Engineer: The target is a Por secretion system C-terminal sorting domain-containing protein from Lutibacter, possibly just one domain of it: MKNLIKKSVLGLLLVTATLANANVNFENIRIFTGNTKSLNLELKNNDGGLEIFIKDIYGVELYKEEFNGTKFSKKFDLNLLPDGNYVVEIEGQTKINLLPFKVTGSKVEVLEMKKEIIYKPIIRIENDLVFVSKFSLNKEQLKIAFYDANDNILLEEKLSNDIMQGKIINISQLSKGEYRLVAKDSNRRYVHQIVK

The starting design is an 85-residue minibinder: SREDYLRELRRAIKTPPASRSESLSRTLRRMLGNGVSPDEVYEMFIRVIREMLRNPDDDYEDLNDDNRRRRRRRRDFDDDDDFDD

The predicted pose of the binder on its target:
């Protein structure tokens, strides 16, 4: 049975000091709980415009905020969240930080050992060379495909399944026109448009 | 040291294409194992990649208009069906 009753008196979460002290796993991000059913997020941003989400395990966006500054600090009121597993997702220009947490009754627990960083693929074009690379901490393979304007495939390849994955594509002999490089892993898809 | 890692990465990226990914990955794994943060590893990796782009002297995947294939099944990568190869 799920009750979405807004009771500020009942939303209090007690977090002991010993449990709250071990929350720094990423250089510029602090996430921690207090004595209420709440989550504190503090970060120093060096990754361009950020999108900050809270999602459930099905990827449903429960909260979304855009942030373009350098220092972010916010306390999230979680009183209406049912028991379950959730994730704070911080997406910048180069990487996505995943900060999972669990709600049990009035208790909020940051899952320190399950924090992740996903680095986005690098896609650059210089002198008719298309460069794609991936710094893949979990070694998940990047799949790439290169298309012309009519969706014909010019190249389709799975990159290596190691920490470094990359490919250089020489397009100097292609006709002038619009092309696109699509890169995909199990969860995310990246598209880069190219005008020759 | 940072300079030693950069030197190793530069050497690894000039390895012939068949073994370049393994050489780079080995160096990156050693940096992580020695306690270099993932953000710092990523920054050094990007730096070396940028240097490589200025001196592109490797085998590339050369494409021309004859490489076109019309074997897509009306579905793109979003469908997650089998990805040949």
């Amino acid at each position: 049975m799920k009750n979405l009753i807004k009771k500020s008196v009942l939303g209090l979460l007690l977090v002991t000091a010993t449990l709250a002290n071990a929350n720094v796993n990423f250089e510029n991000i602090r996430i921690f709980t207090g004595n209420t059913k709440s989550l504190n997020l503090e970060l120093k941003n060096n990754d361009g415009g950020l999108e900050i989400f809270i999602k459930d395990i099905y990827g449903v966006e429960l909260y979304k905020e855009e942030f373009n500054g350098t220092k972010f600090s916010k306390k999230f009121d979680l009183n209406l969240l049912p028991d379950g597993n959730y994730v704070v997702e911080i997406e910048g220009q180069t990487k996505i930080n995943l900060l999972p947490f669990k709600v049990t009754g009035s208790k909020v627990e940051v899952l320190e050992m399950k924090k992740e960083i996903i680095y986005k693929p690098i896609i650059r074009i210089e002198n008719d060379l298309v460069f794609v690379s991936k710094f893949s901490l979990n070694k998940e393979q990047l799949k790439i495909a290169f298309y012309d304007a009519n969706d014909n495939i010019l190249l389709e390849e799975k990159l290596s399944n190691d920490i470094m994955q990359g490919k250089i594509i020489n397009i100097s002999q292609l006709s002038k026109g619009e092309y696109r490089l699509v890169a995909k892993d199990s969860n995310r898809r990246y598209v880069h448009q190219i005008v020759k | 040291s940072r300079e030693d890692y950069l030197r190793e990465l530069r050497r690894a990226i000039k390895t012939p294409p068949a073994s370049r990914s393994e050489s780079l990955s080995r160096t990156l794994r050693r940096m992580l194992g020695n306690g270099v943060s993932p953000d710092e590893v990523y920054e050094m990796f990007i730096r070396v990649i940028r240097e490589m782009l200025r001196n592109p002297d490797d085998d590339y995947e050369d494409l021309n208009d004859d490489n076109r294939r019309r074997r897509r099944r009306r579905r793109d990568f979003d469908d997650d069906d089998d990805f040949d190869d």

How does it sit?

Analyst: All structures and outcomes here are computed, not measured in an assay. The binder's second and third helices cover a largely hydrophobic target surface that includes Tyr119, Ile122, Phe135 and Met164. A binder loop then pairs backbone to backbone with the target strand holding Ile168 and Asn170, and the charged tail reaches toward target Lys184 and Arg189.

Engineer: What happens to binding with glutamate in place of the binder's Phe77?

Analyst: It is predicted to stay roughly the same. The tail phenylalanine rests against target Ala145, Val182 and Lys184, whereas glutamate finds no lasting partner. Binder Arg71 picks up target Ile153, perhaps compensating. The start remains our working design.

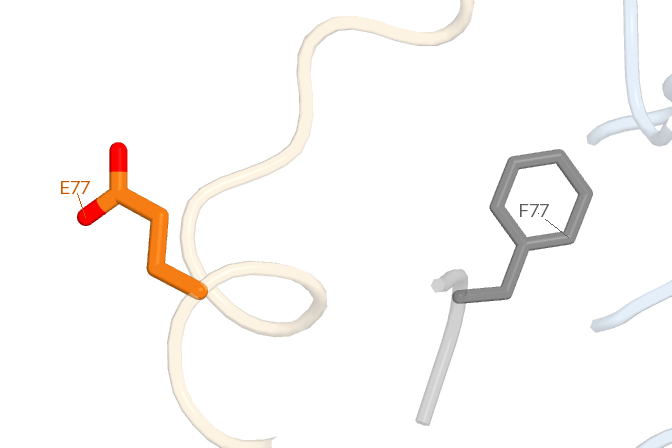
Glutamate in place of Phe77, with the old binder overlaid on the new pose: old side chain gray, new orange, and no target residues (blue in other close-ups) near enough to draw. The close-ups each come from a single predicted structure, whose polar contacts are dashed; the discussion ignores those that don't recur across predictions.

Engineer: Where does the mutant with glutamate in place of Asp85 stand?

Analyst: Level with the working design in predicted binding, so it is not kept. Neither acid at the binder's tip engages the target steadily, although binder Asn67 now meets target Leu154.

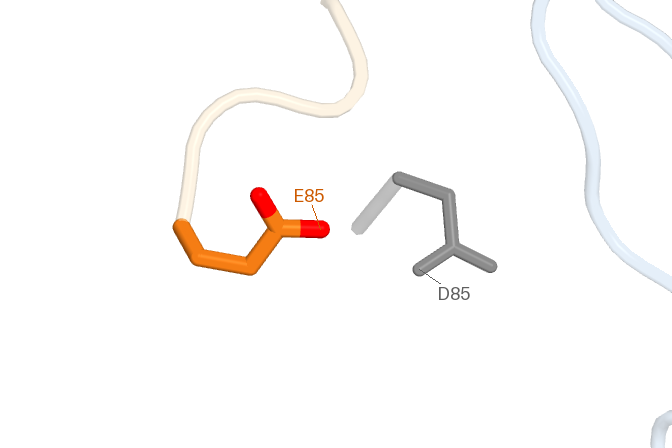
Glutamate in place of Asp85, with no target residue close enough to draw.

Engineer: Is isoleucine in place of Val41 expected to enhance or reduce affinity?

Analyst: It is expected to reduce it. This third-helix valine sits against target Phe135, and the mutant cannot be placed reliably. Isoleucine is also hydrophobic, so its extra carbon may simply lack room.

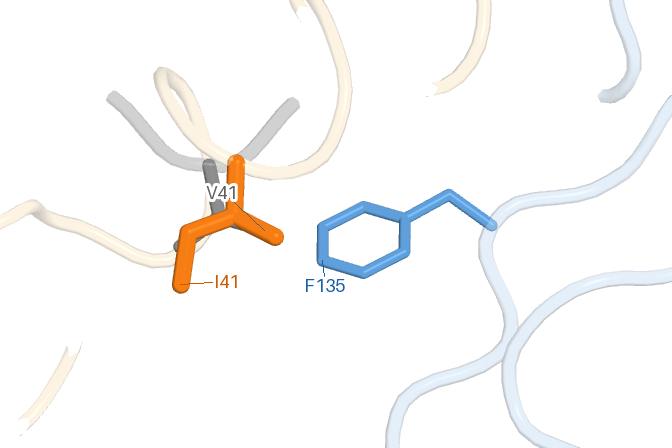
Isoleucine in place of Val41, overlaid on the earlier pose beside target Phe135.

Engineer: Does leucine in place of Phe83 reduce affinity?

Analyst: No, predicted affinity seems steady, and the working design stays. Neither tail residue holds on to the target. Elsewhere, binder Phe45 trades target Ser133 for Lys134, and binder Ile49 and Met52 leave target Phe131, at no evident cost.

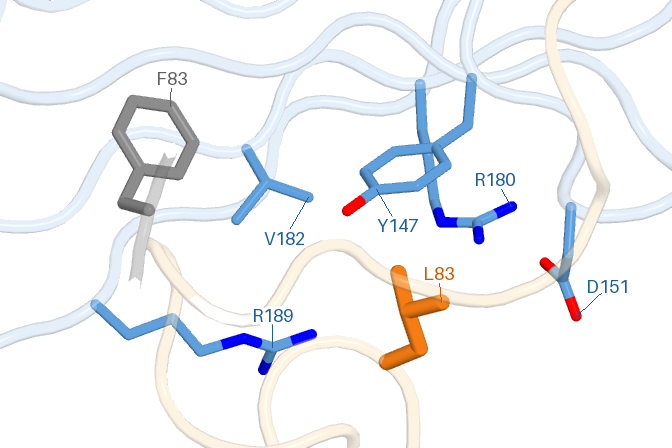
Leucine in place of Phe83, with target Tyr147, Val182 and Arg189.

Engineer: How should tryptophan in place of Ser25 rank?

Analyst: Below the working design in modelled binding. This second-helix serine hydrogen-bonds to target Asp162 and the backbone of target Met164. The mutant has no dependable pose, plausibly because a bulky indole cannot fit that close polar arrangement.

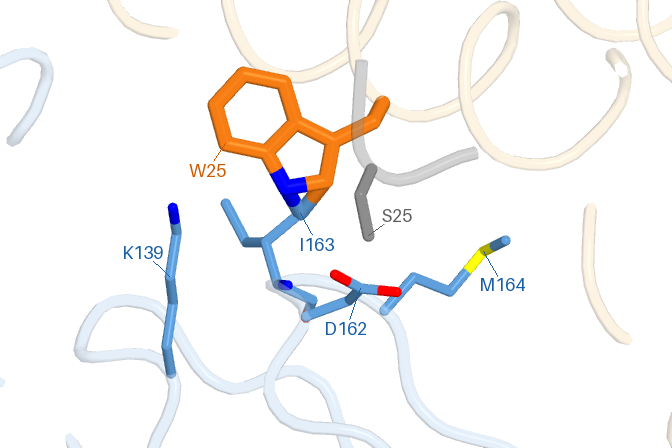
Tryptophan in place of Ser25, with target Asp162, Ile163 and Met164.

Engineer: What happens if we go with valine in place of Leu63?

Analyst: Predicted binding is roughly unchanged, so leucine stays. Both loop residues touch target Ile169 and Leu174 and pair with the backbone of target Asn170. Valine exchanges target Phe146 for Leu154, while binder Pro38 gains target Leu137. The smaller hydrophobe apparently suffices.

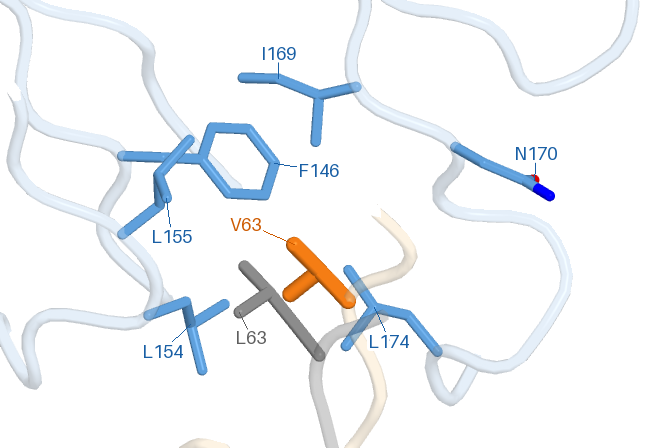
Valine in place of Leu63, with target Phe146, Leu154, Ile169 and Leu174.

Engineer: Where does leucine in place of Pro56 leave us?

Analyst: Level in computed binding, so it is not adopted. The loop proline leans on target Leu129, while leucine only grazes target Ile168. The pose shifts: binder Pro38 reaches target Leu137, binder Ile49 and Met52 lose target Phe131, and Met52 also loses target Ile168.

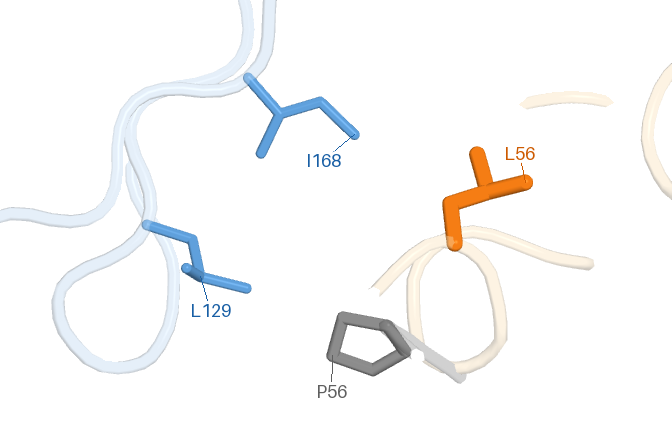
Leucine in place of Pro56, with target Leu129 and Ile168.

Engineer: Should proline in place of Tyr60 raise or lower affinity?

Analyst: It is expected to lower it. The tyrosine lies across target Leu129, Ile168 and Asn170, and the mutant's placement is uncertain. Proline removes that broad ring and may also distort the loop just before it pairs with the target strand.

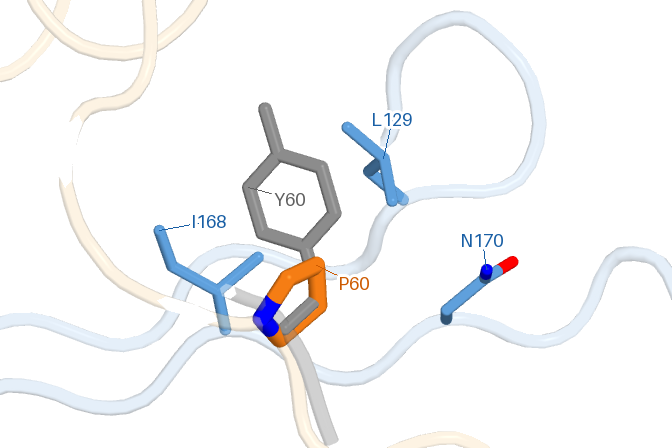
Proline in place of Tyr60, with target Leu129, Ile168 and Asn170.

Engineer: Does glutamate in place of Asp78 cost affinity?

Analyst: No, modelled affinity seems steady, and aspartate stays. Its salt bridge to target Arg189 disappears, glutamate finds no stable replacement, and binder Pro38 gains target Leu137. That tail bridge looks dispensable.

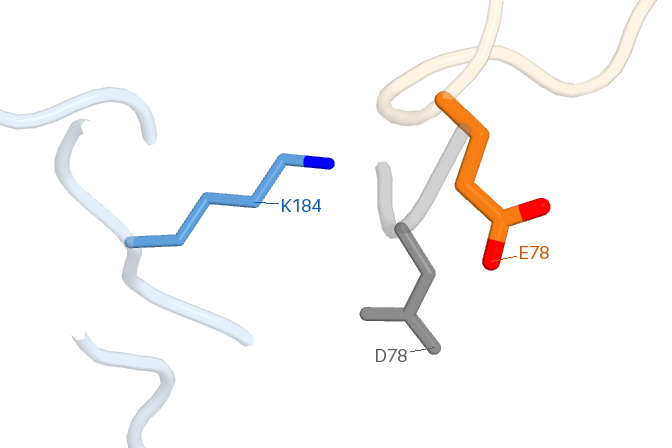
Glutamate in place of Asp78, with target Lys184.

Engineer: How does isoleucine in place of Phe83 rank?

Analyst: Level with the working design in the predictions, and it is not kept. This position again lacks a steady partner. Binder Asn67 meets target Leu154 and the backbone of binder Asp78 bonds to target Lys184, while binder Phe45 and Met52 lose target Ser133 and Ile168, respectively.

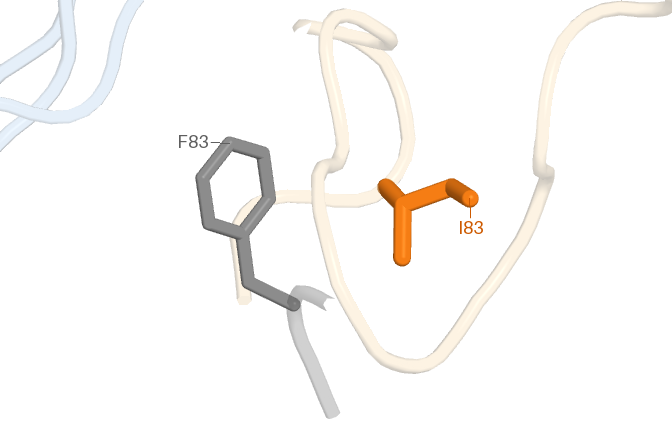
Isoleucine in place of Phe83, with no target residue close enough to draw.

Engineer: What happens to binding with glutamate in place of Val41?

Analyst: It is predicted to weaken, and no trustworthy pose emerges. A charge probably suits target Phe135 poorly compared with valine's hydrocarbon. Since isoleucine also falls behind, size may matter as well.

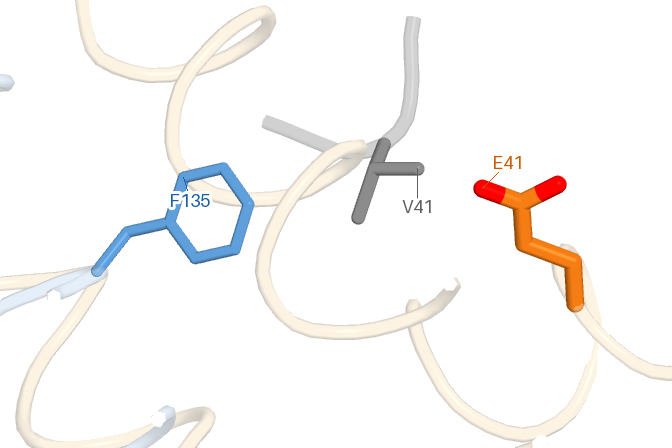
Glutamate in place of Val41, overlaid on the earlier pose beside target Phe135.

Engineer: Where does asparagine in place of Ser21 stand?

Analyst: Ahead in predicted binding, so this mutant becomes the working design. The second-helix serine hydrogen-bonds to target Ser160 and the backbone of target Met164. Asparagine instead rests against Met164 and bonds to the backbone of target Gly166. Its longer reach may suit that strand better.

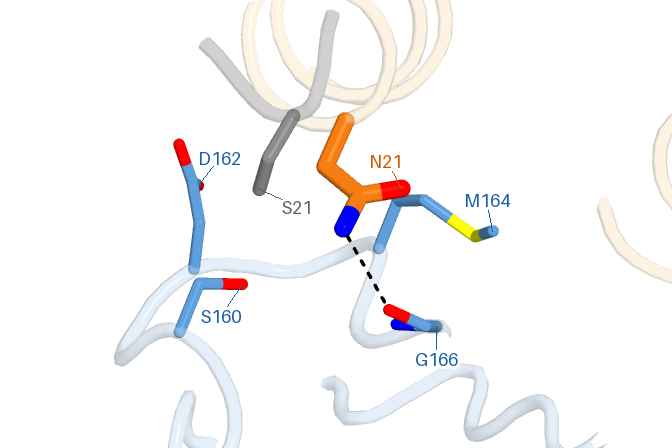
Asparagine in place of Ser21, with target Ser160, Met164 and Gly166.

Engineer: With Asn21 carried forward, is serine in place of Glu61 expected to enhance or reduce affinity?

Analyst: The expectation is a reduction. The loop glutamate touches target Leu155, forms a salt bridge with target Lys167, and pairs through its backbone with target Ile168 and Asn170. Serine merely brushes Asn170. As the pose moves, binder Phe45, Tyr60 and Asp62 lose contacts with target Phe135, Leu129 and Asn170, respectively. The long acidic side chain may help hold the loop in register.

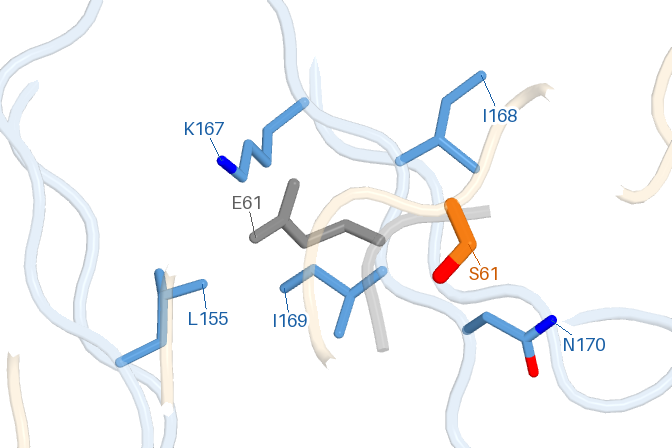
Serine in place of Glu61, with target Leu155, Lys167, Ile168 and Asn170.

Engineer: Does phenylalanine in place of Leu32 reduce affinity?

Analyst: Yes, predicted affinity seems to drop. In the working design this second-helix leucine meets target Leu137, but the mutant has no well-defined placement. A rigid ring may be too bulky there.

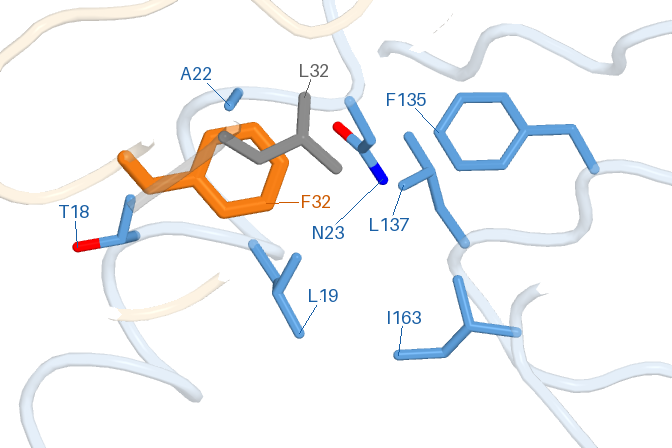
Phenylalanine in place of Leu32, with target Phe135, Leu137 and Ile163.

Engineer: How should valine in place of Leu53 rank?

Analyst: Far above the working design in predicted binding, and it is carried forward. Leucine, just past the third helix, presses on target Phe131; valine only skims it and target Glu126. The pose shifts, the backbones of binder Ile49 and Met52 hydrogen-bond to target Arg124, and binder Leu32 gains target Phe135. Binder Glu61 gives up its backbone bond to target Ile168. The shorter side chain may let its neighbours settle more favorably.

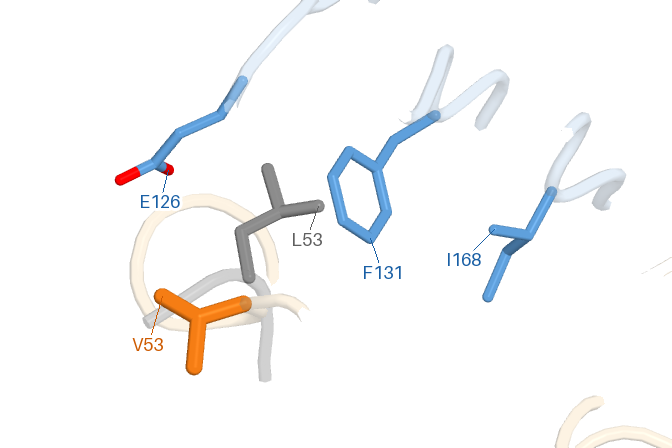
Valine in place of Leu53, with target Glu126, Phe131 and Ile168.

Engineer: What happens with valine in place of Leu63 on this new background?

Analyst: Predicted binding hardly changes, so leucine stays. Both residues contact target Phe146, Leu154, Leu155, Ile169 and Leu174 and keep the backbone bond to target Asn170, though binder Asp62 stops packing against that asparagine.

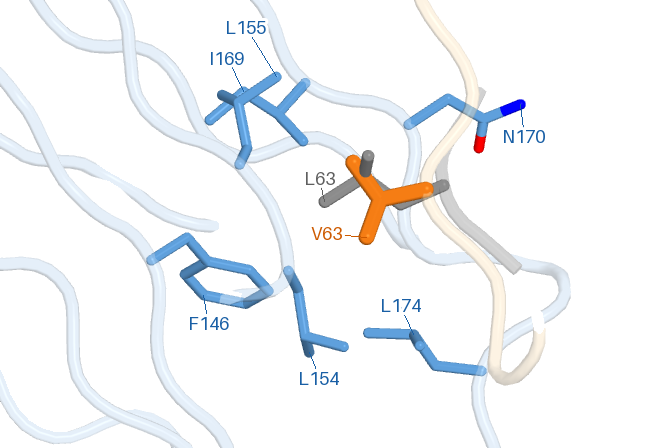
Valine in place of Leu63, with target Phe146, Leu155, Ile169 and Asn170.

Engineer: Where does arginine in place of Glu22 stand?

Analyst: Level with the working design in modelled binding, and it is not adopted. Neither second-helix residue engages the target steadily, which probably explains the tolerated charge reversal. Binder Arg29 comes near the similarly charged target Lys139 without an evident penalty.

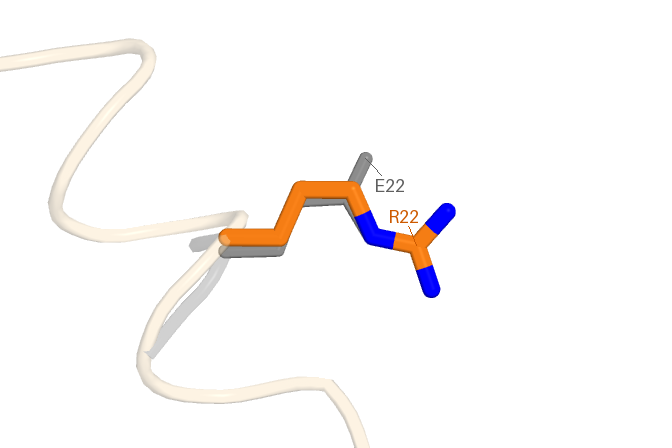
Arginine in place of Glu22, with no target residue close enough to draw.

Engineer: Which design is best overall?

Analyst: The one with asparagine in place of Ser21 and valine in place of Leu53. Its predicted binding is far better than the start's, and its interface is confidently modelled: SREDYLRELRRAIKTPPASRNESLSRTLRRMLGNGVSPDEVYEMFIRVIREMVRNPDDDYEDLNDDNRRRRRRRRDFDDDDDFDD

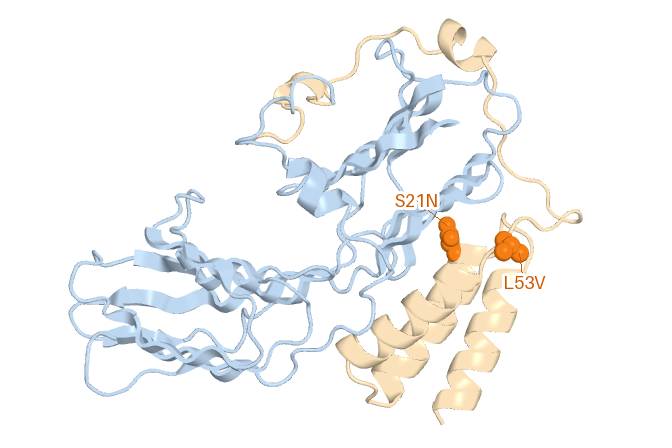
The final complex, target pale blue and binder pale orange, with binder Asn21 and Val53 as orange spheres.

Engineer: What does this target want from a binder?

Analyst: The predictions favor closely fitted aliphatic side chains around target Phe135 and Leu137, namely valine at binder position 41 and leucine at 32. Binder Leu28, Tyr42 and Phe45 also cover this face, though no mutant tests them. Near target Asp162 to Gly166, compact hydrogen bonders are favored: asparagine at binder position 21 and serine at 25.

In the binder loop, the predictions prefer valine to leucine at 53, and favor tyrosine at 60, glutamate at 61 facing target Lys167, and either leucine or valine at 63. They argue against extra bulk at 25, 32 or 41, an acid at 41, proline at 60 and serine at 61. The substitutions tried at 22, at 56 and along the tail make little predicted difference.